# Nanobody substitutions on a thioredoxin surface

The surface this nanobody covers on a Myxococcota thioredoxin is mostly loop. It offers a tryptophan, an acidic run of aspartates and a stretch bearing an arginine, with a short helix alongside.

Target: MASELVKTVTDQTFDAEVLKSDVPVLLDFTATWCGPCKALSPIVDKIAKGYAGRLKVAKLDIDDSPQTPASLQIRGVPTVILFKGGREVGRSVGLAPESKLVAMFEAHLG

Starting nanobody: EVQLVESGGGLVQAGGSLRLSCVASGITSDIFSMAWYRQPPGNERDWVATISIKRTKYADSVKGRFTVSRDNAKNTLYLQMNSLEPEDTATYYCWDYPRAIWGQGTLVTVSS

This is the structural model for those sequences.
Amino acid sequence: MASELVKTVTDQTFDAEVLKSDVPVLLDFTATWCGPCKALSPIVDKIAKGYAGRLKVAKLDIDDSPQTPASLQIRGVPTVILFKGGREVGRSVGLAPESKLVAMFEAHLG
Amino acid sequence: EVQLVESGGGLVQAGGSLRLSCVASGITSDIFSMAWYRQPPGNERDWVATISIKRTKYADSVKGRFTVSRDNAKNTLYLQMNSLEPEDTATYYCWDYPRAIWGQGTLVTVSS
């Protein structure tokens, strides 16, 4: 259910869906082999539901789409990056509680 | 303990070729998501190529000249570098995403 609110972004859609987005984008870099990513998923889903319309929440699989994480110097997963106005404005590396992610993006809404 | 050891670097003239190897020890999983990076003198590490179970991708600057491959039986990642130019001069590192480790690097020098 919450996965419908969290869009999948790929190397081919990153520019249009993230850099050219009208609202800030919280992008979750993940991989299928990443245990902590599974723990982060429900937190990201909850954020997507709670901030719908004010924040776009998306995920990118680094194995399926390796170019984008490389260009952003992503070294590990999970990594969550906040984009606004076509620019990275915040980054959280590793498994983080909801409150840390909210603190990162809330100042950038609106 | 997981270690990555790169080899195969050296001095080569422009237009030449080199094959780099990255031997991964201590890895017991079929999961792989690995990359080659390079650090030119006085610069940051630049992405060269990634190979994973899903895809192989290259930086635009090396596409068509470099080929990454993996031999699972030997736990070895390869980088075949053809048509080398002086701008390819760098220390080349392999990176393992699941374990978040770098190799020690191998120096490639391309002379004009």
């Amino acid at each position: 259910m919450a996965s419908e609110l969290v869009k999948t972004v790929t190397d081919q859609t990153f520019d249009a869906e993230v850099l050219k987005s009208d609202v800030p984008v919280l992008l979750d870099f993940t991989a299928t082999w990443c245990g902590p990513c599974k723990a982060l998923s429900p937190i990201v889903d909850k954020i997507a539901k709670g901030y719908a319309g004010r924040l776009k929440v998306a995920k990118l699989d680094i194995d399926d789409s390796p170019q984008t994480p490389a260009s952003l110097q992503i070294r590990g997963v999970p990594t969550v990056i906040l984009f606004k106005g076509g620019r990275e404005v915040g980054r959280s590396v590793g498994l983080a509680p909801e409150s840390k992610l909210v603190a990162m993006f809330e100042a950038h809404l609106g | 303990e997981v270690q990555l050891v790169e080899s195969g670097g050296g001095l080569v003239q422009a237009g030449g070729s080199l094959r780099l190897s990255c031997v991964a020890s201590g890895i017991t999983s079929d999961i792989f998501s690995m990359a080659w990076y390079r650090q030119p003198p006085g610069n940051e590490r630049d992405w060269v190529a990634t190979i994973s179970i899903k895809r192989t991708k290259y930086a635009d600057s090396v596409k068509g000249r470099f080929t990454v491959s993996r031999d699972n039986a030997k736990n070895t990642l390869y980088l075949q570098m053809n048509s080398l130019e002086p701008e390819d001069t760098a220390t080349y590192y392999c990176w393992d995403y699941p374990r978040a480790i770098w190799g020690q690097g191998t120096l490639v020098t391309v002379s004009s």

The structures and effects described here are a structural model's predictions, plausible but never measured. Residues are numbered sequentially along each chain, without an antibody numbering scheme. The starting nanobody is the current lead until a candidate displaces it.

## Histidine in place of Lys57

Computed binding goes down sharply. Lys57, in the binder's CDR2, forms a salt bridge with target Asp11 and lies against Pro66, whereas the histidine variant has no reliable placement. A shorter, mostly neutral side chain probably cannot do the same job.

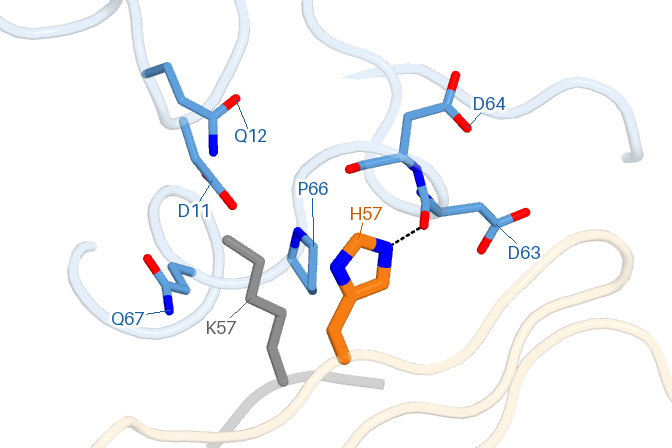
Histidine in place of Lys57 near target Asp11, Asp64 and Pro66, with the old side chain gray, the new one orange and target residues blue. Throughout, dashed lines are the polar contacts of just the one model drawn; the text follows the consensus of the predictions, so the two can differ.

## Lysine in place of Arg55, arginine in place of Tyr97

This candidate underperforms badly in silico, with no dependable binding position. Arg55 in CDR2 holds target Asp64 by both side chain and backbone, while Tyr97 in CDR3 meets target Trp33, Ile62 and Arg75. Lysine offers fewer hydrogen bonds, and the new arginine could repel Arg75, so either may be responsible.

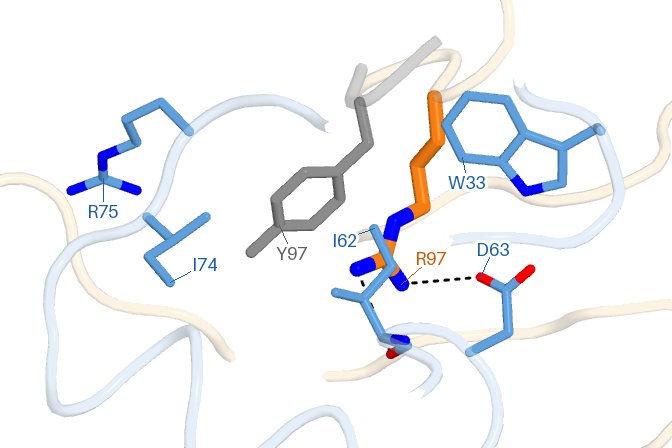
Arginine in place of Tyr97, near target Trp33, Ile62 and Arg75.

## Tryptophan in place of Tyr97

By the model, this candidate is more likely to bind, and it becomes the current lead. Tryptophan keeps tyrosine's contacts with target Trp33 and Ile62, trading Arg75 for Pro69, Ile74 and Gly76. The larger ring seems to fill this nonpolar patch better, even though binder Ser52 loses its hydrogen bond to the target's Asp63 backbone and Lys54 leaves Asp63 and Asp64.

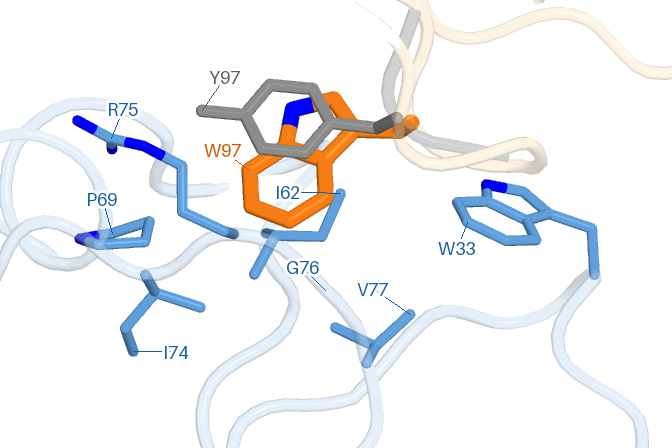
Tryptophan in place of Tyr97, among target Trp33, Ile62, Pro69, Ile74 and Gly76.

## Valine in place of Thr50, alanine in place of Ser52

Computed binding goes down. These CDR2 positions still touch target Pro66 and Asp63 respectively, but binder Trp97 loses Pro69. Both substitutions remove a hydroxyl, which may be unwelcome beside the acidic loop.

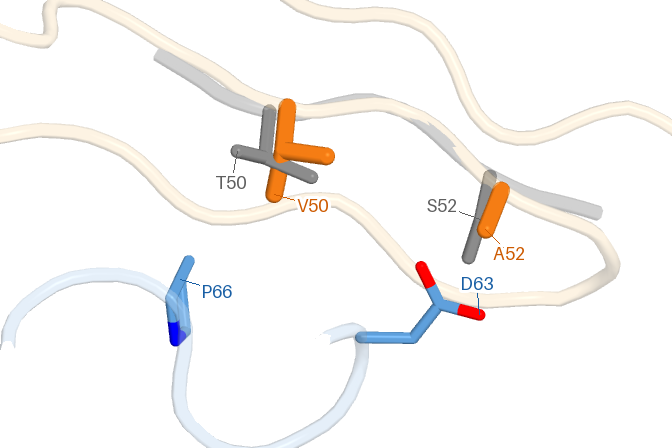
Valine in place of Thr50 and alanine in place of Ser52, beside target Pro66 and Asp63.

## Glutamate in place of Ala100

The model finds this candidate far less likely to bind and cannot place it with confidence. Ala100 in CDR3 only grazes target Arg75. An acid might seem a natural partner for that arginine, but the longer side chain may not fit.

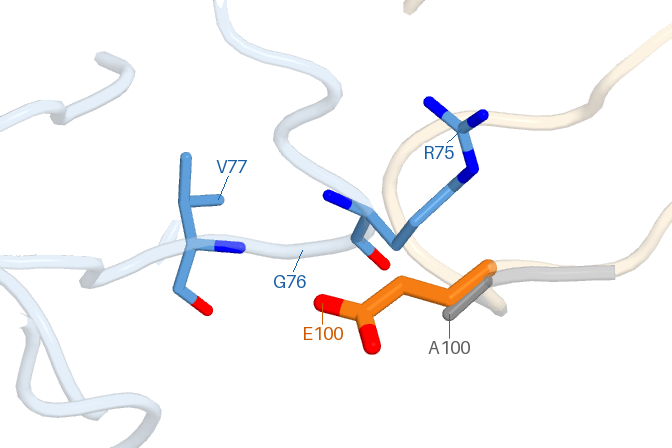
Glutamate in place of Ala100, overlaid on the earlier design's pose near target Arg75, Gly76 and Val77.

## Leucine in place of Arg99

Computed binding holds about level, and the current lead stays. Neither residue at this CDR3 position makes lasting contact with the target, which probably explains the indifference.

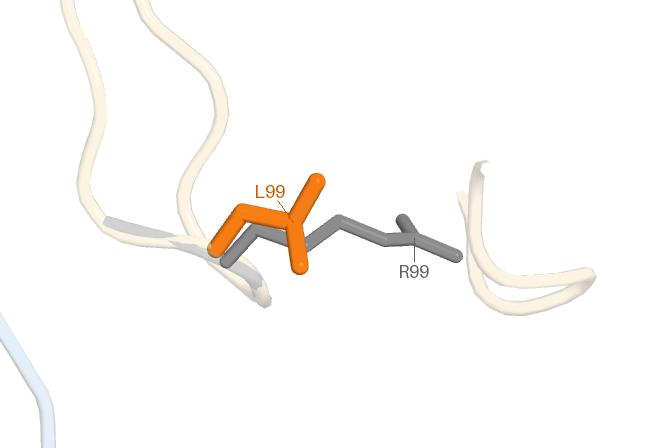
Leucine in place of Arg99, with no target residue close enough to draw.

## Threonine in place of Ser33

In silico, this candidate falls far behind. The binder's Ser33, in CDR1, rests against the target's Trp33 and hydrogen-bonds to Asp63. Threonine hydrogen-bonds to both and touches Ile62, so the contacts do not explain the drop.

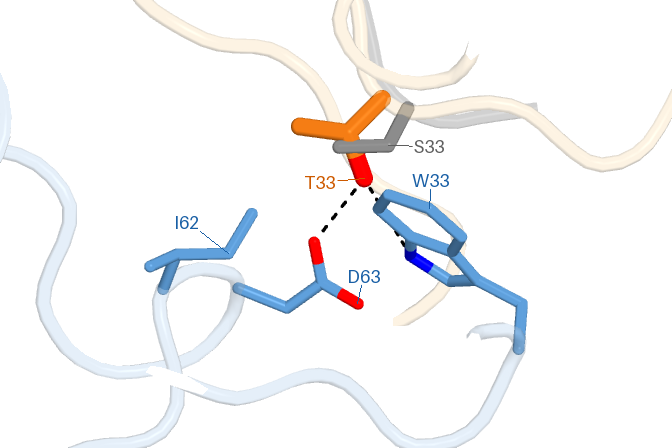
Threonine in place of Ser33, beside target Trp33, Ile62 and Asp63.

## Leucine in place of Ile31, glutamate in place of Pro98

Together these make binding less likely, by the model. Ile31 in CDR1 and Pro98 in CDR3 both lean on target Trp33. Leucine loses that contact, while glutamate keeps it but puts a charge beside the ring. Either could be costly.

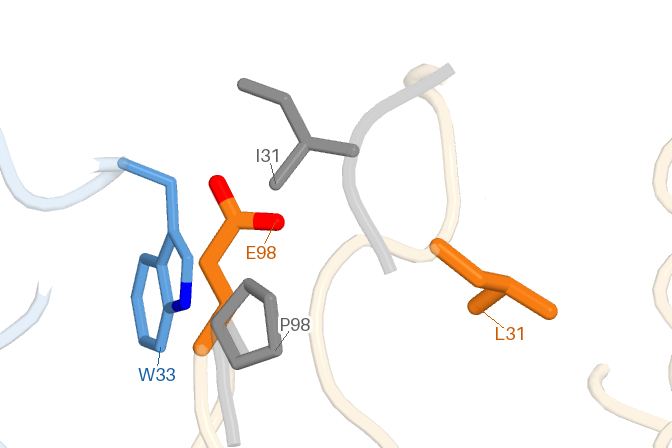
Leucine in place of Ile31 and glutamate in place of Pro98, around target Trp33.

## Arginine in place of Lys54

Computed binding goes up, making this the current lead. Lys54 in CDR2 has no persistent target contact in the Trp97 design, but arginine forms salt bridges with target Asp61 and Asp64. Its longer reach and broad charged tip likely let it span the acids.

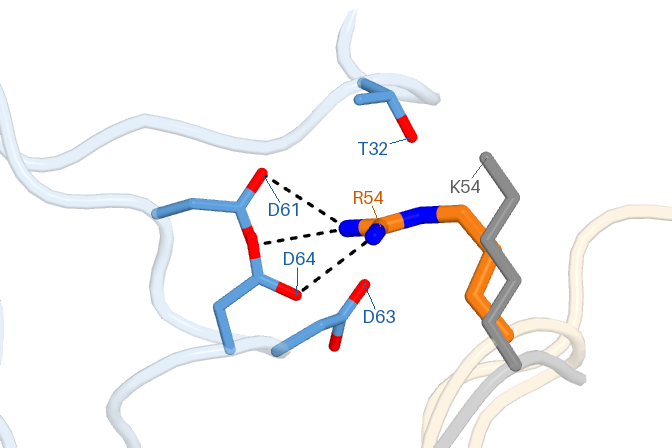
Arginine in place of Lys54, facing target Asp61, Asp63 and Asp64.

## Asparagine in place of Ser33, leucine in place of Lys57

The pair underperforms heavily in silico, leaving no trustworthy pose. Asparagine may crowd serine's spot between target Trp33 and Asp63. Leucine removes a positive charge from a position that now lies against target Asp64 and Pro66. Their effects cannot be separated.

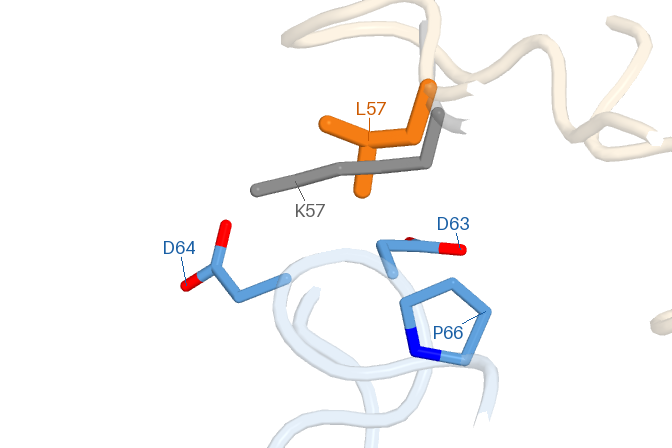
Leucine in place of Lys57, near target Asp63, Asp64 and Pro66.

## Glutamate in place of Ala100, alongside Arg54

Computed binding again plunges, and the binder's position is again uncertain. Alanine still just brushes target Arg75, and the new salt bridges in CDR2 apparently cannot offset a glutamate here.

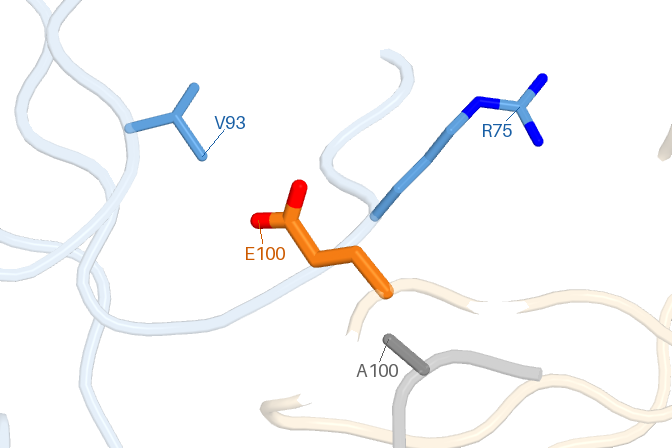
Glutamate in place of Ala100, with target Arg75 and Val93.

## Lysine in place of Pro98

This candidate is less likely to bind, by the model. Lysine keeps proline's contact with target Trp33, but binder Phe32 replaces Ile31 against that ring, and Arg55 loses target Asp63. Proline's rigidity may help hold CDR3 in shape, which would also fit the glutamate result.

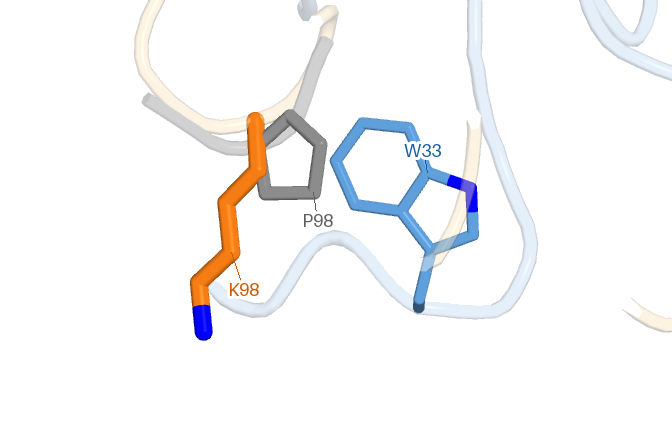
Lysine in place of Pro98, beside target Trp33.

## Valine in place of Ala100

Valine underperforms alanine in silico. It skims target Gly76 as well as Arg75 without gaining a firm contact. Taken with glutamate, this suggests little room for anything larger than alanine.

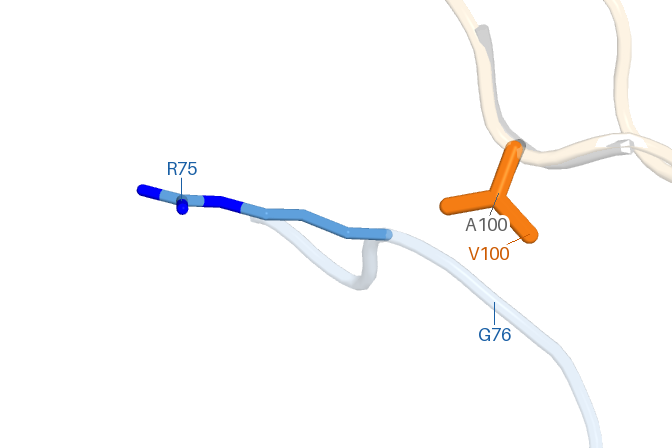
Valine in place of Ala100, near target Arg75 and Gly76.

## Isoleucine in place of Phe32, serine in place of Thr50

This candidate outperforms the current lead in silico and takes over. Phe32 in CDR1 has no stable target contact, whereas isoleucine settles against target Trp33 as binder Ile31 lets go. Serine keeps threonine's contact with target Pro66. Binder Lys57 gains a hydrogen bond to the target's Asp64 backbone, while Arg55 loses Asp63. The smaller side chains may let the loops seat better, but neither can be credited alone.

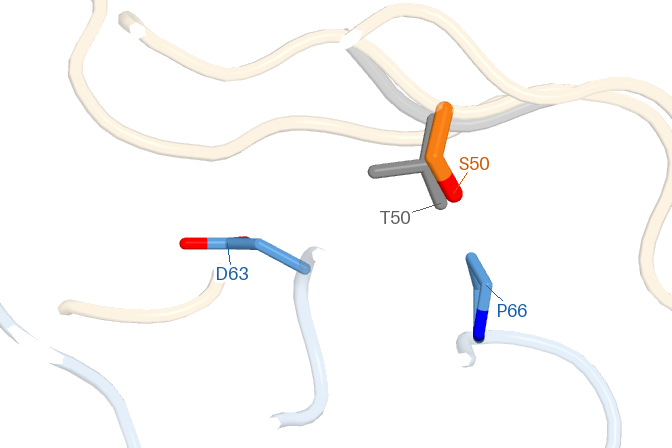
Serine in place of Thr50, near target Asp63 and Pro66.

## Valine in place of Ile32, threonine in place of Ser52

Down goes computed binding. The new residues keep the old contacts with target Trp33 and Asp63 respectively, but binder Arg54 loses its salt bridges to Asp61 and Asp64. That loss is a plausible cause, and either substitution could trigger it.

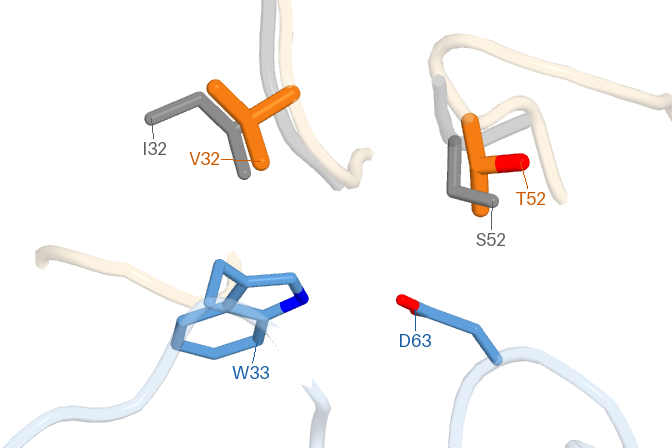
Valine in place of Ile32 and threonine in place of Ser52, beside target Trp33 and Asp63.

## Lysine in place of Ser33, arginine in place of Ser52

By the model, binding becomes much less likely, and no convincing pose emerges. Both binder serines touch target Asp63, and Ser33 also meets target Trp33. Positive charges complement an aspartate, but these long side chains probably lack room.

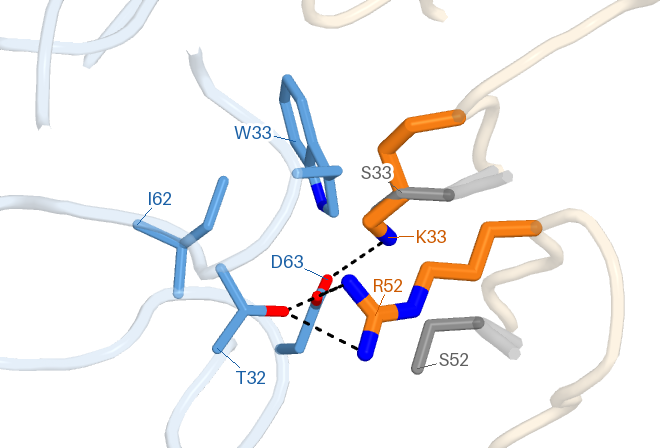
Lysine in place of Ser33 and arginine in place of Ser52, near target Trp33, Ile62 and Asp63.

## The final design and what the target wants

The best design carries Ile32, Ser50, Arg54 and Trp97. It far outperforms the starting nanobody in silico, with a confidently predicted interface.

Final nanobody: EVQLVESGGGLVQAGGSLRLSCVASGITSDIISMAWYRQPPGNERDWVASISIRRTKYADSVKGRFTVSRDNAKNTLYLQMNSLEPEDTATYYCWDWPRAIWGQGTLVTVSS

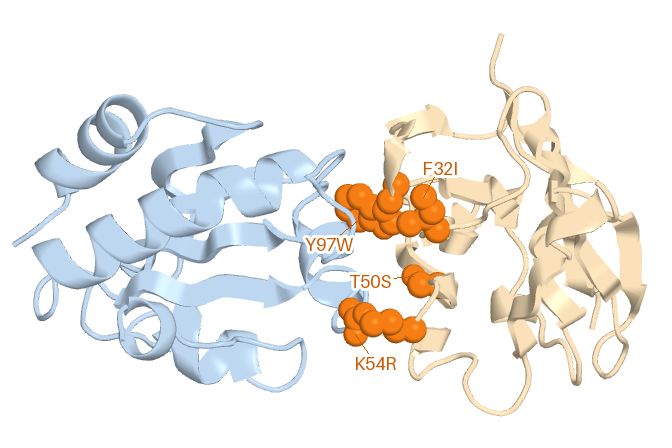
The whole final complex, with the target pale blue, the binder pale orange and side chains that differ from the start as orange spheres.

The predictions favor nonpolar cover around the target's Trp33: tryptophan at binder position 97, reaching on to target Ile62, Pro69, Ile74 and Gly76, supported by Pro98 and Ile32. Along the acidic loop they favor long, positive side chains, with binder Arg54 bridging target Asp61 and Asp64, and Arg55 and Lys57 engaging Asp64.

Close to target Asp63 and Pro66, the preferred design has small serines at binder positions 33, 50 and 52. Contacts left untested complete the interface: framework Tyr37 and Trp47 meet the target's helix, while binder Trp95 and Trp102 lie against target Arg75.

The predictions argue against enlarging binder Ser33, Ser52 or Ala100, replacing Lys57 with a neutral residue, or trading Pro98 for a charged one, though some of that evidence comes from paired substitutions. An opposite charge appears to help only where there is room for the side chain that carries it.